# A nanobody against a MoaF-like domain

A tryptophan lies on one of the strands of this target, a MoaF-like domain-containing protein from Pseudomonadota. With nearby phenylalanine, proline and leucine side chains, it forms a hydrophobic surface bordered by acidic residues and a short helix. The binder is a nanobody of 124 residues. All structures here are models, and every effect on binding is a prediction drawn from them, not a measurement.

Target sequence: MTDTAFPATGHVFKADYGDPVFRVAFDADGKTLRWAPFAAEDFEAAATTETYKATYIRPGVFMVTWQEADGVTVAHVEDFENDTVHAAITLPDHKFLTLTGSWTRLD

Starting nanobody: QVQLVESGGGLVQAGGSLTLSCVASGRLGGIRTMGWFRQAPGKEREFVAAINLFLGETNYADSVKGRFTISRDDAKNTVYLQMNSLKPEETAVYYCAAGTNSDLSPDPEEYNYWGQGTQVTVSS

Structure prediction before any mutation:
């Protein structure tokens, strides 16, 4: 039996790349997430909202993508089985970053 | 919506150091860059430094590279400008600015929010 539902919907995750470290809250609507630096003392004041798409890859592994208001593009591979995240990020000036970190549920 | 408050300005002798602080408050979502500009009397506002709030990348005006350092404290929503080896020509009002782009632009028109400024006076 394969569970294809996105496991993060309605939950809060820590994306820990060492530096940076983010808090990522997936809204219950399955359409938006909010994110901020993990150290932010007031998450709601610091958070930015994004509209994302989650694509099932295999059990426990999803590709999660969004584009931010200033043109930053983000592709995540979120591995809920092994608690890892891989991010490919293209900035508006075409600088390209790849990050690998831990991906853990906080609630 | 976003308020920026600078502090740390004052009088310092040439060759001395100062640290400026800028505290951001309000609805900060969407702010990607914070930076410093300065304006001497009769001159246009000049870029000093900027930092990406999430990725930590920095950009500096050539005239300050190696002497000034911009940094951030995410817990306090604060950006700092450490100014070392100050020169009399760096006397100006220093303004904190915040923008919604990640590109660390030296163009003041790319910044959406501005502080009131803090005076830095460097005596010879």
């Amino acid at each position: 039996m394969t569970d294809t539902a996105f496991p993060a919907t309605g939950h809060v995750f820590k994306a820990d790349y060492g530096d940076p470290v983010f808090r990522v809250a997936f809204d219950a609507d399955g359409k938006t997430l909010r994110w901020a630096p993990f150290a932010a003392e007031d998450f709601e004041a610091a958070a930015t909202t994004e509209t994302y798409k989650a694509t099932y890859i295999r059990p426990g592994v999803f590709m999660v993508t969004w584009q931010e208001a200033d043109g930053v593009t983000v592709a995540h591979v979120e591995d809920f089985e092994n608690d890892t995240v891989h991010a490919a990020i293209t900035l508006p000036d075409h600088k390209f970053l790849t990050l690998t970190g831990s991906w853990t549920r906080l609630d | 919506q976003v308020q920026l408050v600078e502090s740390g300005g004052g009088l310092v002798q040439a060759g001395g150091s100062l640290t400026l602080s800028c505290v951001a408050s309000g609805r900060l979502g969407g702010i990607r860059t914070m930076g410093w500009f300065r304006q001497a009397p009769g001159k246009e506002r000049e870029f000093v430094a900027a930092i990406n709030l999430f990725l930590g990348e920095t950009n500096y005006a050539d005239s300050v590279k190696g002497r000034f350092t911009i940094s951030r404290d995410d817990a306090k929503n604060t950006v700092y400008l450490q100014m070392n080896s100050l020169k009399p020509e760096e006397t100006a009002v220093y303004y904190c600015a915040a923008g919604t782009n990640s590109d660390l632009s030296p163009d003041p028109e790319e910044y959406n929010y501005w502080g009131q400024g803090t005076q830095v006076t460097v005596s010879s």

Numbering runs sequentially along each chain and follows no antibody scheme.

At the start, the binder's CDR1 makes backbone hydrogen bonds to target Ala45 and Thr48, and its Arg32 pairs with target Glu50 and Glu68. CDR2 covers the hydrophobic surface with Phe54 and Leu55, while CDR3 meets target Asp70 through Ser102. Each trial mutates the baseline, the best design so far, and is compared with it.

## CDR2 and the surface around target Trp35

In trial 1, variant F54M is predicted to bring no real change in affinity. The binder's Phe54, in CDR2, rests against target Phe22, Trp35 and Pro37, and methionine reaches the same residues. A flexible nonpolar chain can apparently stand in for the ring, but the baseline keeps phenylalanine.

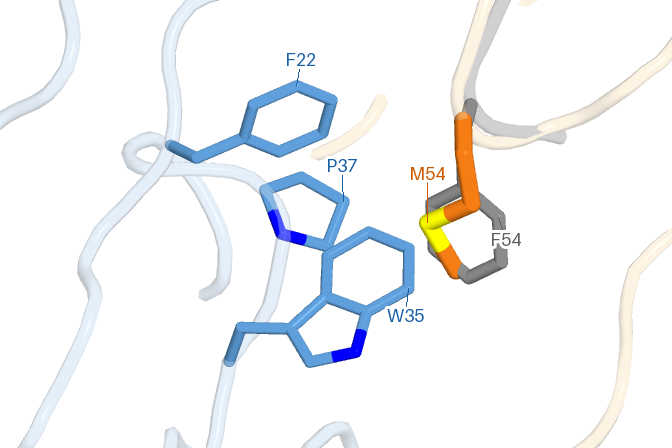
F54M beside target Phe22, Trp35 and Pro37, with the old side chain in gray, the new one in orange and target residues in blue. Only one of the repeated predictions is pictured each time, with dashes for its possible hydrogen bonds; the text goes by what most predictions agree on, which may be fewer bonds.

In trial 2, the L55Q variant's modeled recognition of the target is far poorer. The binder's Leu55 lies against target Leu91 and Leu97, whereas with glutamine the complex cannot be modeled reliably. A polar amide would probably give up water here without finding hydrogen-bond partners.

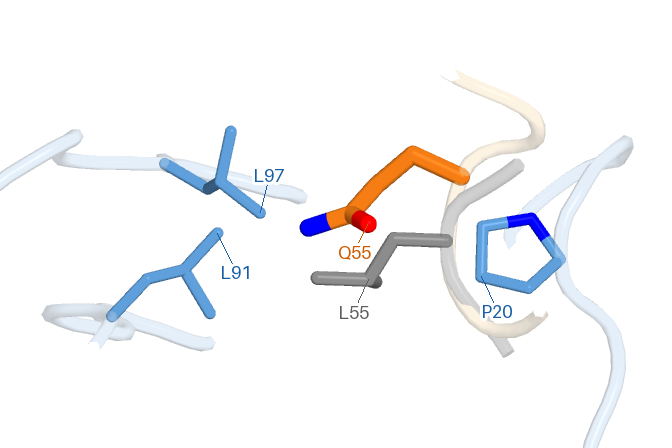
L55Q with target Pro20, Leu91 and Leu97.

In trial 3, R32W+F54L is predicted to reduce affinity sharply. Again no dependable binding arrangement emerges. Tryptophan cannot reproduce the salt bridges from binder Arg32 to target Glu50 and Glu68, and leucine offers target Trp35 less surface than phenylalanine does. This trial alone cannot divide the blame.

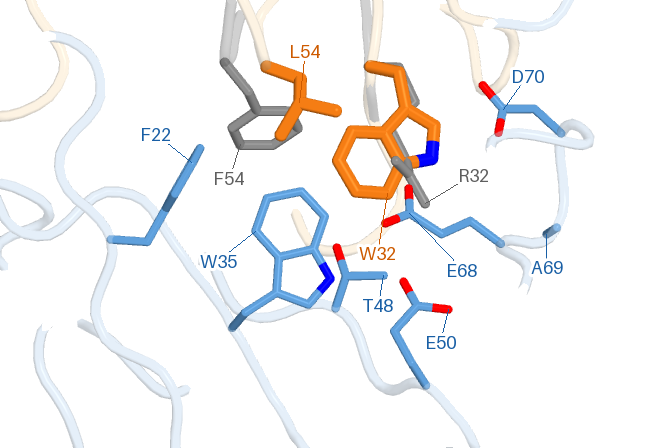
R32W+F54L laid onto the earlier design's pose, with target Phe22, Trp35, Glu50, Glu68 and Asp70.

In trial 4, the F54L+E57L variant's predicted binding parallels the baseline. Binder Leu54 retains target Phe22 and Trp35 but loses Pro37. Further along CDR2, Leu57 exchanges the glutamate's salt bridge with target Lys95 for nonpolar contact with Leu97. The pair is not kept, but its tolerance of Leu54 points toward R32W as the main problem in trial 3.

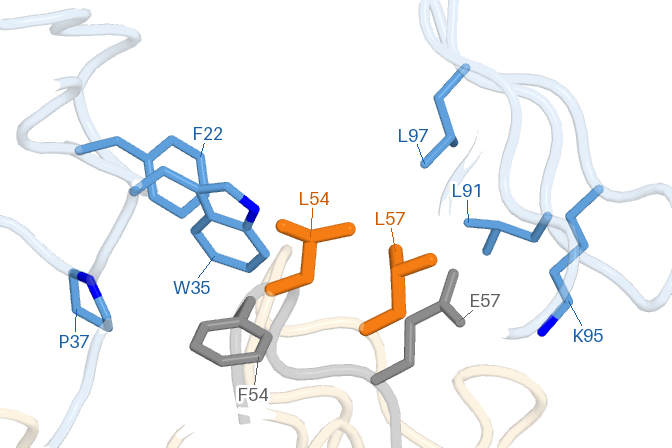
F54L+E57L with target Phe22, Trp35, Pro37, Leu91, Lys95 and Leu97.

Trial 5, L55F, is a predicted improvement on the baseline. Where leucine met target Leu91 and Leu97, the ring spreads across Pro20, Phe22, Ile89, Leu97 and Leu99. Binder Arg32 also gains a salt bridge to target Asp70. Together with the glutamine result, this suggests a pocket that rewards nonpolar bulk. L55F enters the baseline.

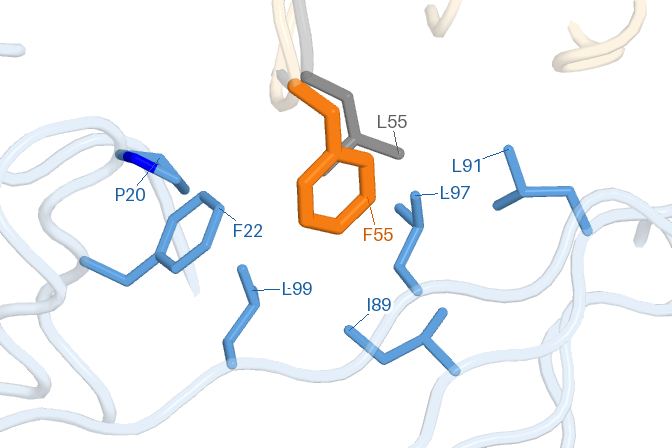
L55F among target Pro20, Phe22, Ile89, Leu91, Leu97 and Leu99.

## Around target Asp70 and Lys95

In trial 6, variant R32N shows a large predicted loss in affinity. In the baseline, binder Arg32 lies along target Glu68 and Asp70 and forms salt bridges with them. With asparagine, the model finds no trustworthy placement for the nanobody. The short, neutral amide presumably lacks both the reach and the charge that this acidic patch calls for.

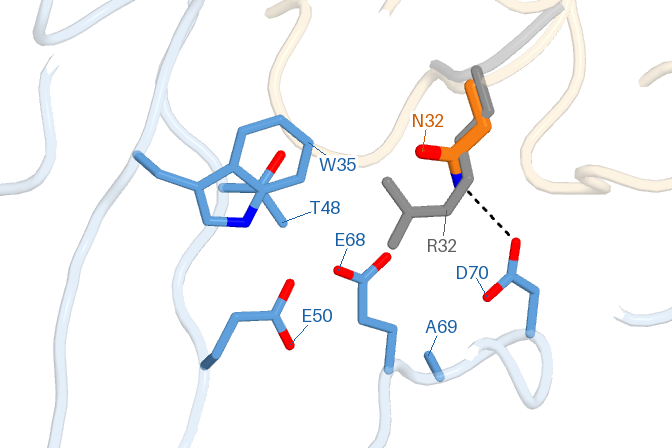
R32N with target Thr48, Glu50, Glu68 and Asp70.

In trial 7, the F54Y+S102N variant's predicted recognition of the target is essentially intact. Binder Tyr54 keeps the ring's contacts, adds target Ala36 and hydrogen bonds to the Trp35 backbone. In CDR3, Asn102 preserves serine's hydrogen bonds to target Asp70 and also touches Val72. However, binder Arg32 loses Asp70, and its new hydrogen bond to target Thr48 comes as Gly30 loses one there. Gains and losses may cancel, and neither mutation is kept.

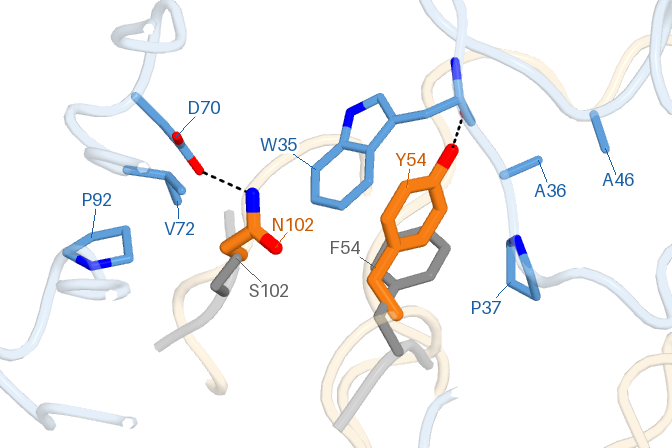
F54Y+S102N with target Trp35, Ala36, Pro37, Asp70, Val72 and Pro92.

In trial 8, E57L is predicted to enhance affinity greatly. The binder gives up its salt bridge to target Lys95, and the leucine only grazes Leu91 and Lys95, so the contacts do not explain the gain. One possibility is that a carboxylate beside this hydrophobic surface costs more in desolvation than the ion pair repays. The neutral outcome of trial 4 may reflect an offset from F54L or the absence of Phe55. E57L joins L55F in the baseline.

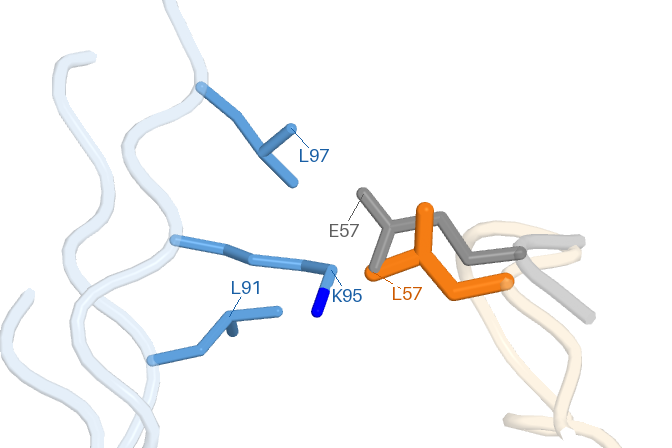
E57L with target Leu91, Lys95 and Leu97.

In trial 9, the S102N variant's predicted binding falls far below the baseline. Asparagine again keeps the hydrogen bonds to target Asp70 and the contact with Pro92, and adds Val72. Elsewhere, binder Arg32 loses its close fit against target Glu68 and Asp70, and binder Phe55 leaves Pro20. The larger side chain may nudge the interface out of position. Trial 7 tolerated it, but with different residues at binder positions 54 and 57.

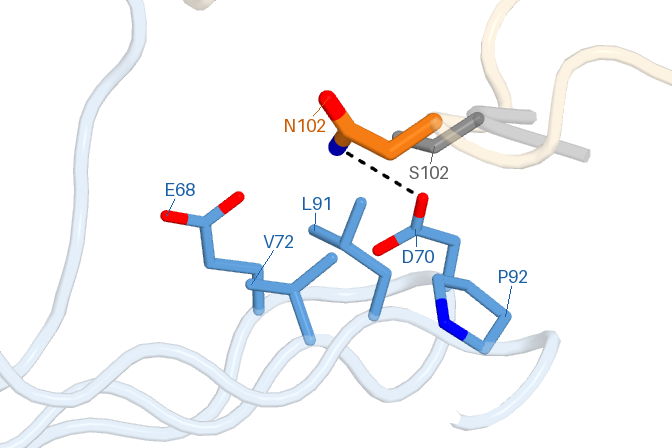
S102N with target Glu68, Asp70, Val72 and Pro92.

Trial 10, L57W, is a predicted regression from the baseline. Tryptophan engages target Leu91, Lys95 and Leu97 more fully than leucine does. Yet binder Gly29 loses its backbone hydrogen bond to target Ala45, Arg32 loses Glu50, and Phe55 loses Phe22. The bulky ring seems to buy local contact at the expense of the overall fit.

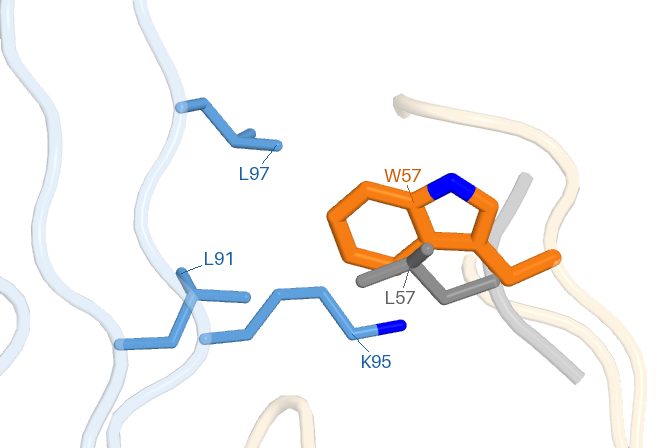
L57W with target Leu91, Lys95 and Leu97.

In trial 11, variant R32M suffers a steep predicted loss in affinity. Binder Arg32 bridges target Glu50, Glu68 and Asp70 in this baseline, while the methionine variant yields no credible complex. Methionine is long and flexible like arginine but uncharged, which suggests that length alone is insufficient.

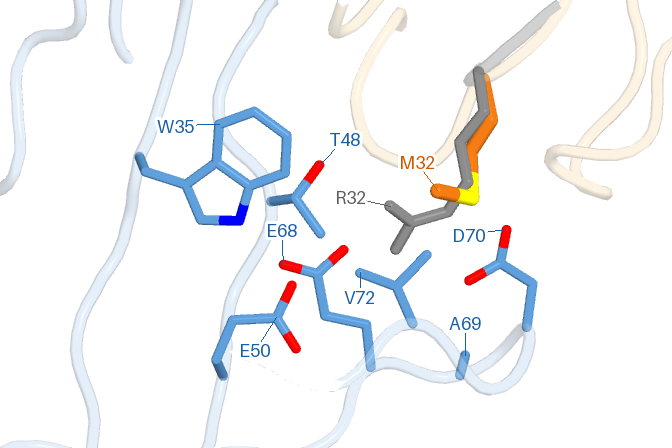
R32M laid onto the earlier design's pose, with target Glu50, Glu68 and Asp70.

## CDR1 and CDR3, by the target's helix and loops

In trial 12, the G26R+L57I variant's modeled recognition of the target is poorer. In CDR1, Arg26 only brushes target Ala45, as glycine did, while binder Ile57 settles against target Leu91, Lys95 and Leu97. Binder Arg27 gains contact with target Pro37 and Ala46, but the backbone hydrogen bonds from Leu28 to Ala45 and from Gly30 to Thr48 disappear. CDR1 appears to shift, although neither mutation is isolated.

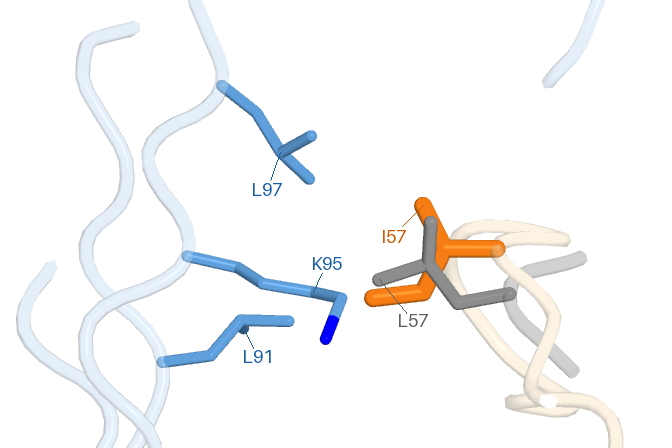
L57I with target Leu91, Lys95 and Leu97.

In trial 13, G26I+S102T is predicted to reduce affinity substantially. Binder Ile26 finds no lasting partner, and Leu28 again loses its hydrogen bond to target Ala45. Binder Thr102 keeps a hydrogen bond to target Asp70 but loses the backbone one, along with the Pro92 contact. Both loops are disturbed, so either mutation could be responsible.

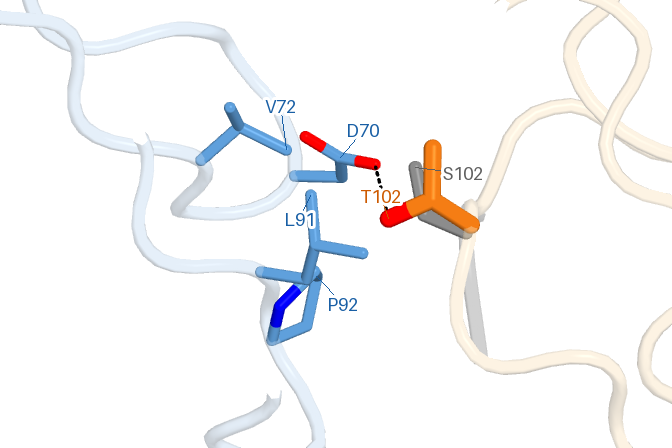
S102T with target Asp70, Val72, Leu91 and Pro92.

In trial 14, the G26V variant's predicted binding badly underperforms the baseline. Valine, like glycine, hardly meets target Ala45, yet binder Leu28 and Gly30 lose their backbone hydrogen bonds to the target. Every replacement of Gly26 has coincided with loss of the Leu28 bond. Glycine can adopt backbone angles that other residues resist, and CDR1 probably needs that freedom to lie against the helix.

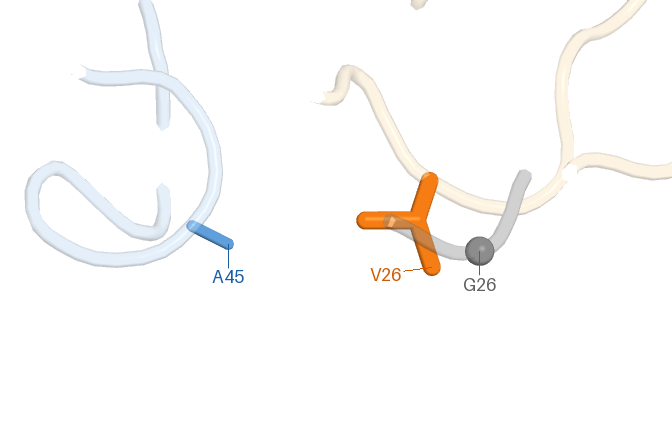
G26V near target Ala45, with the old binder laid onto the new pose.

Trial 15, L28F+D103T, is a predicted improvement over the baseline. Binder Phe28 keeps the backbone hydrogen bond to target Ala45 and lays its ring on Ala45 and Ala46, whose small side chains leave an accessible nonpolar surface. In CDR3, Thr103 touches target Pro92, where aspartate had no stable contact, and removes a negative charge near acidic target loops. Either change could supply the gain, and both are carried forward.

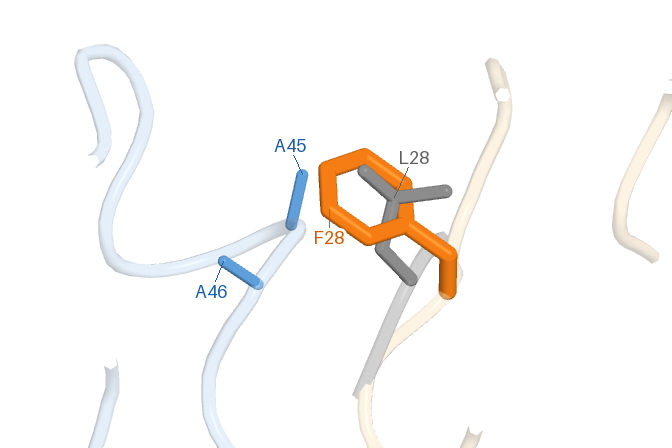
L28F with target Ala45 and Ala46.

In trial 16, variant R32Y brings a large predicted loss in affinity. Tyrosine lies against target Glu68 and hydrogen bonds to it, but the salt bridges to Glu50, Glu68 and Asp70 are gone. Binder Ser102 also loses target Pro92. As with the other neutral replacements, the likely shortcoming is the missing positive charge.

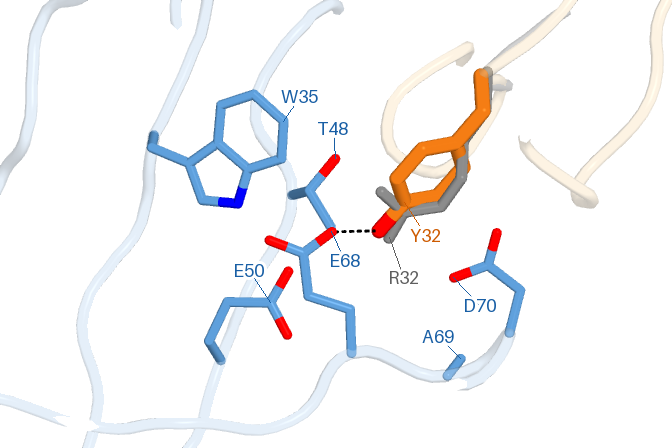
R32Y with target Glu50, Glu68 and Asp70.

In trial 17, the N101D variant's predicted recognition of the target is about unchanged. Binder Asn101, in CDR3, only skims target Asp70 and Pro92, and aspartate places a like charge near Asp70. Repulsion might be expected, but water may screen it at this peripheral position. The baseline keeps asparagine.

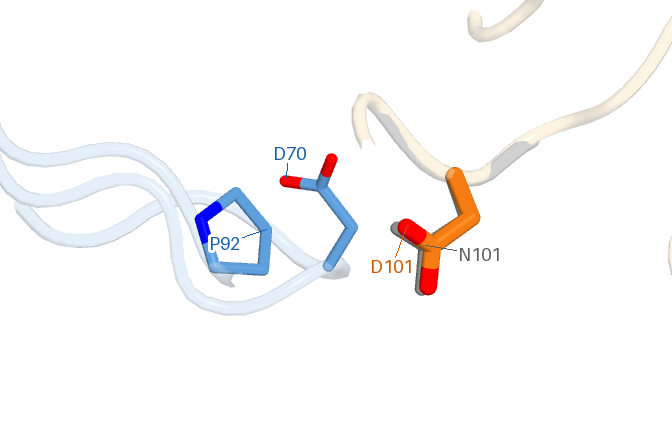
N101D with target Asp70 and Pro92.

## The whole interface

The best design is the baseline from trial 15, carrying L28F+L55F+E57L+D103T. It is predicted to bind far better than the starting nanobody, and its interface is modeled with confidence. The framework also takes part, with binder Arg72 forming a salt bridge to target Asp19 and binder Asp74 touching target Pro37.

Final nanobody: QVQLVESGGGLVQAGGSLTLSCVASGRFGGIRTMGWFRQAPGKEREFVAAINLFFGLTNYADSVKGRFTISRDDAKNTVYLQMNSLKPEETAVYYCAAGTNSTLSPDPEEYNYWGQGTQVTVSS

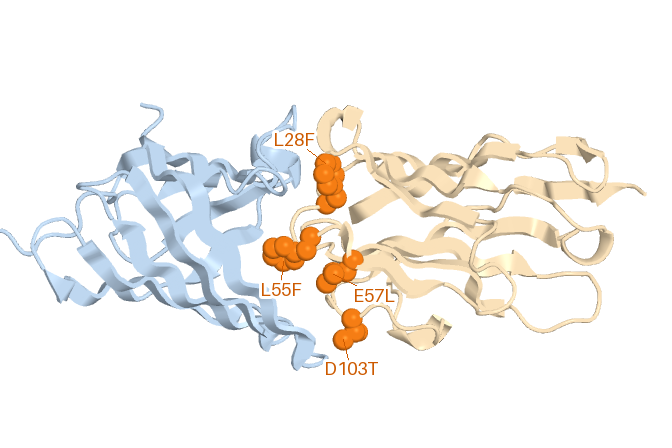
The whole final complex, with the target in pale blue, the binder in pale orange and side chains that differ from the start as orange spheres.

The predictions favor a binder that pairs positive charge with broad hydrophobic contact. Arginine at binder position 32 serves target Glu50, Glu68 and Asp70, and every variant with a neutral replacement fares much worse. Position 55 favors phenylalanine against target Pro20, Phe22, Ile89 and Leu97, and rejects polar glutamine. Position 54, over target Trp35, seems to accept several hydrophobic or aromatic side chains. At position 57, leucine is preferred to both glutamate and bulky tryptophan.

Around that core, the models favor keeping Gly26 and the CDR1 backbone hydrogen bonds to target Ala45 and Thr48, with a small serine at position 102 against target Asp70. Phe28 and Thr103 are favored as a pair. The changes to avoid are those that remove the arginine's charge, put a polar group in the hydrophobic pocket, or add local contact while pulling these anchors out of place.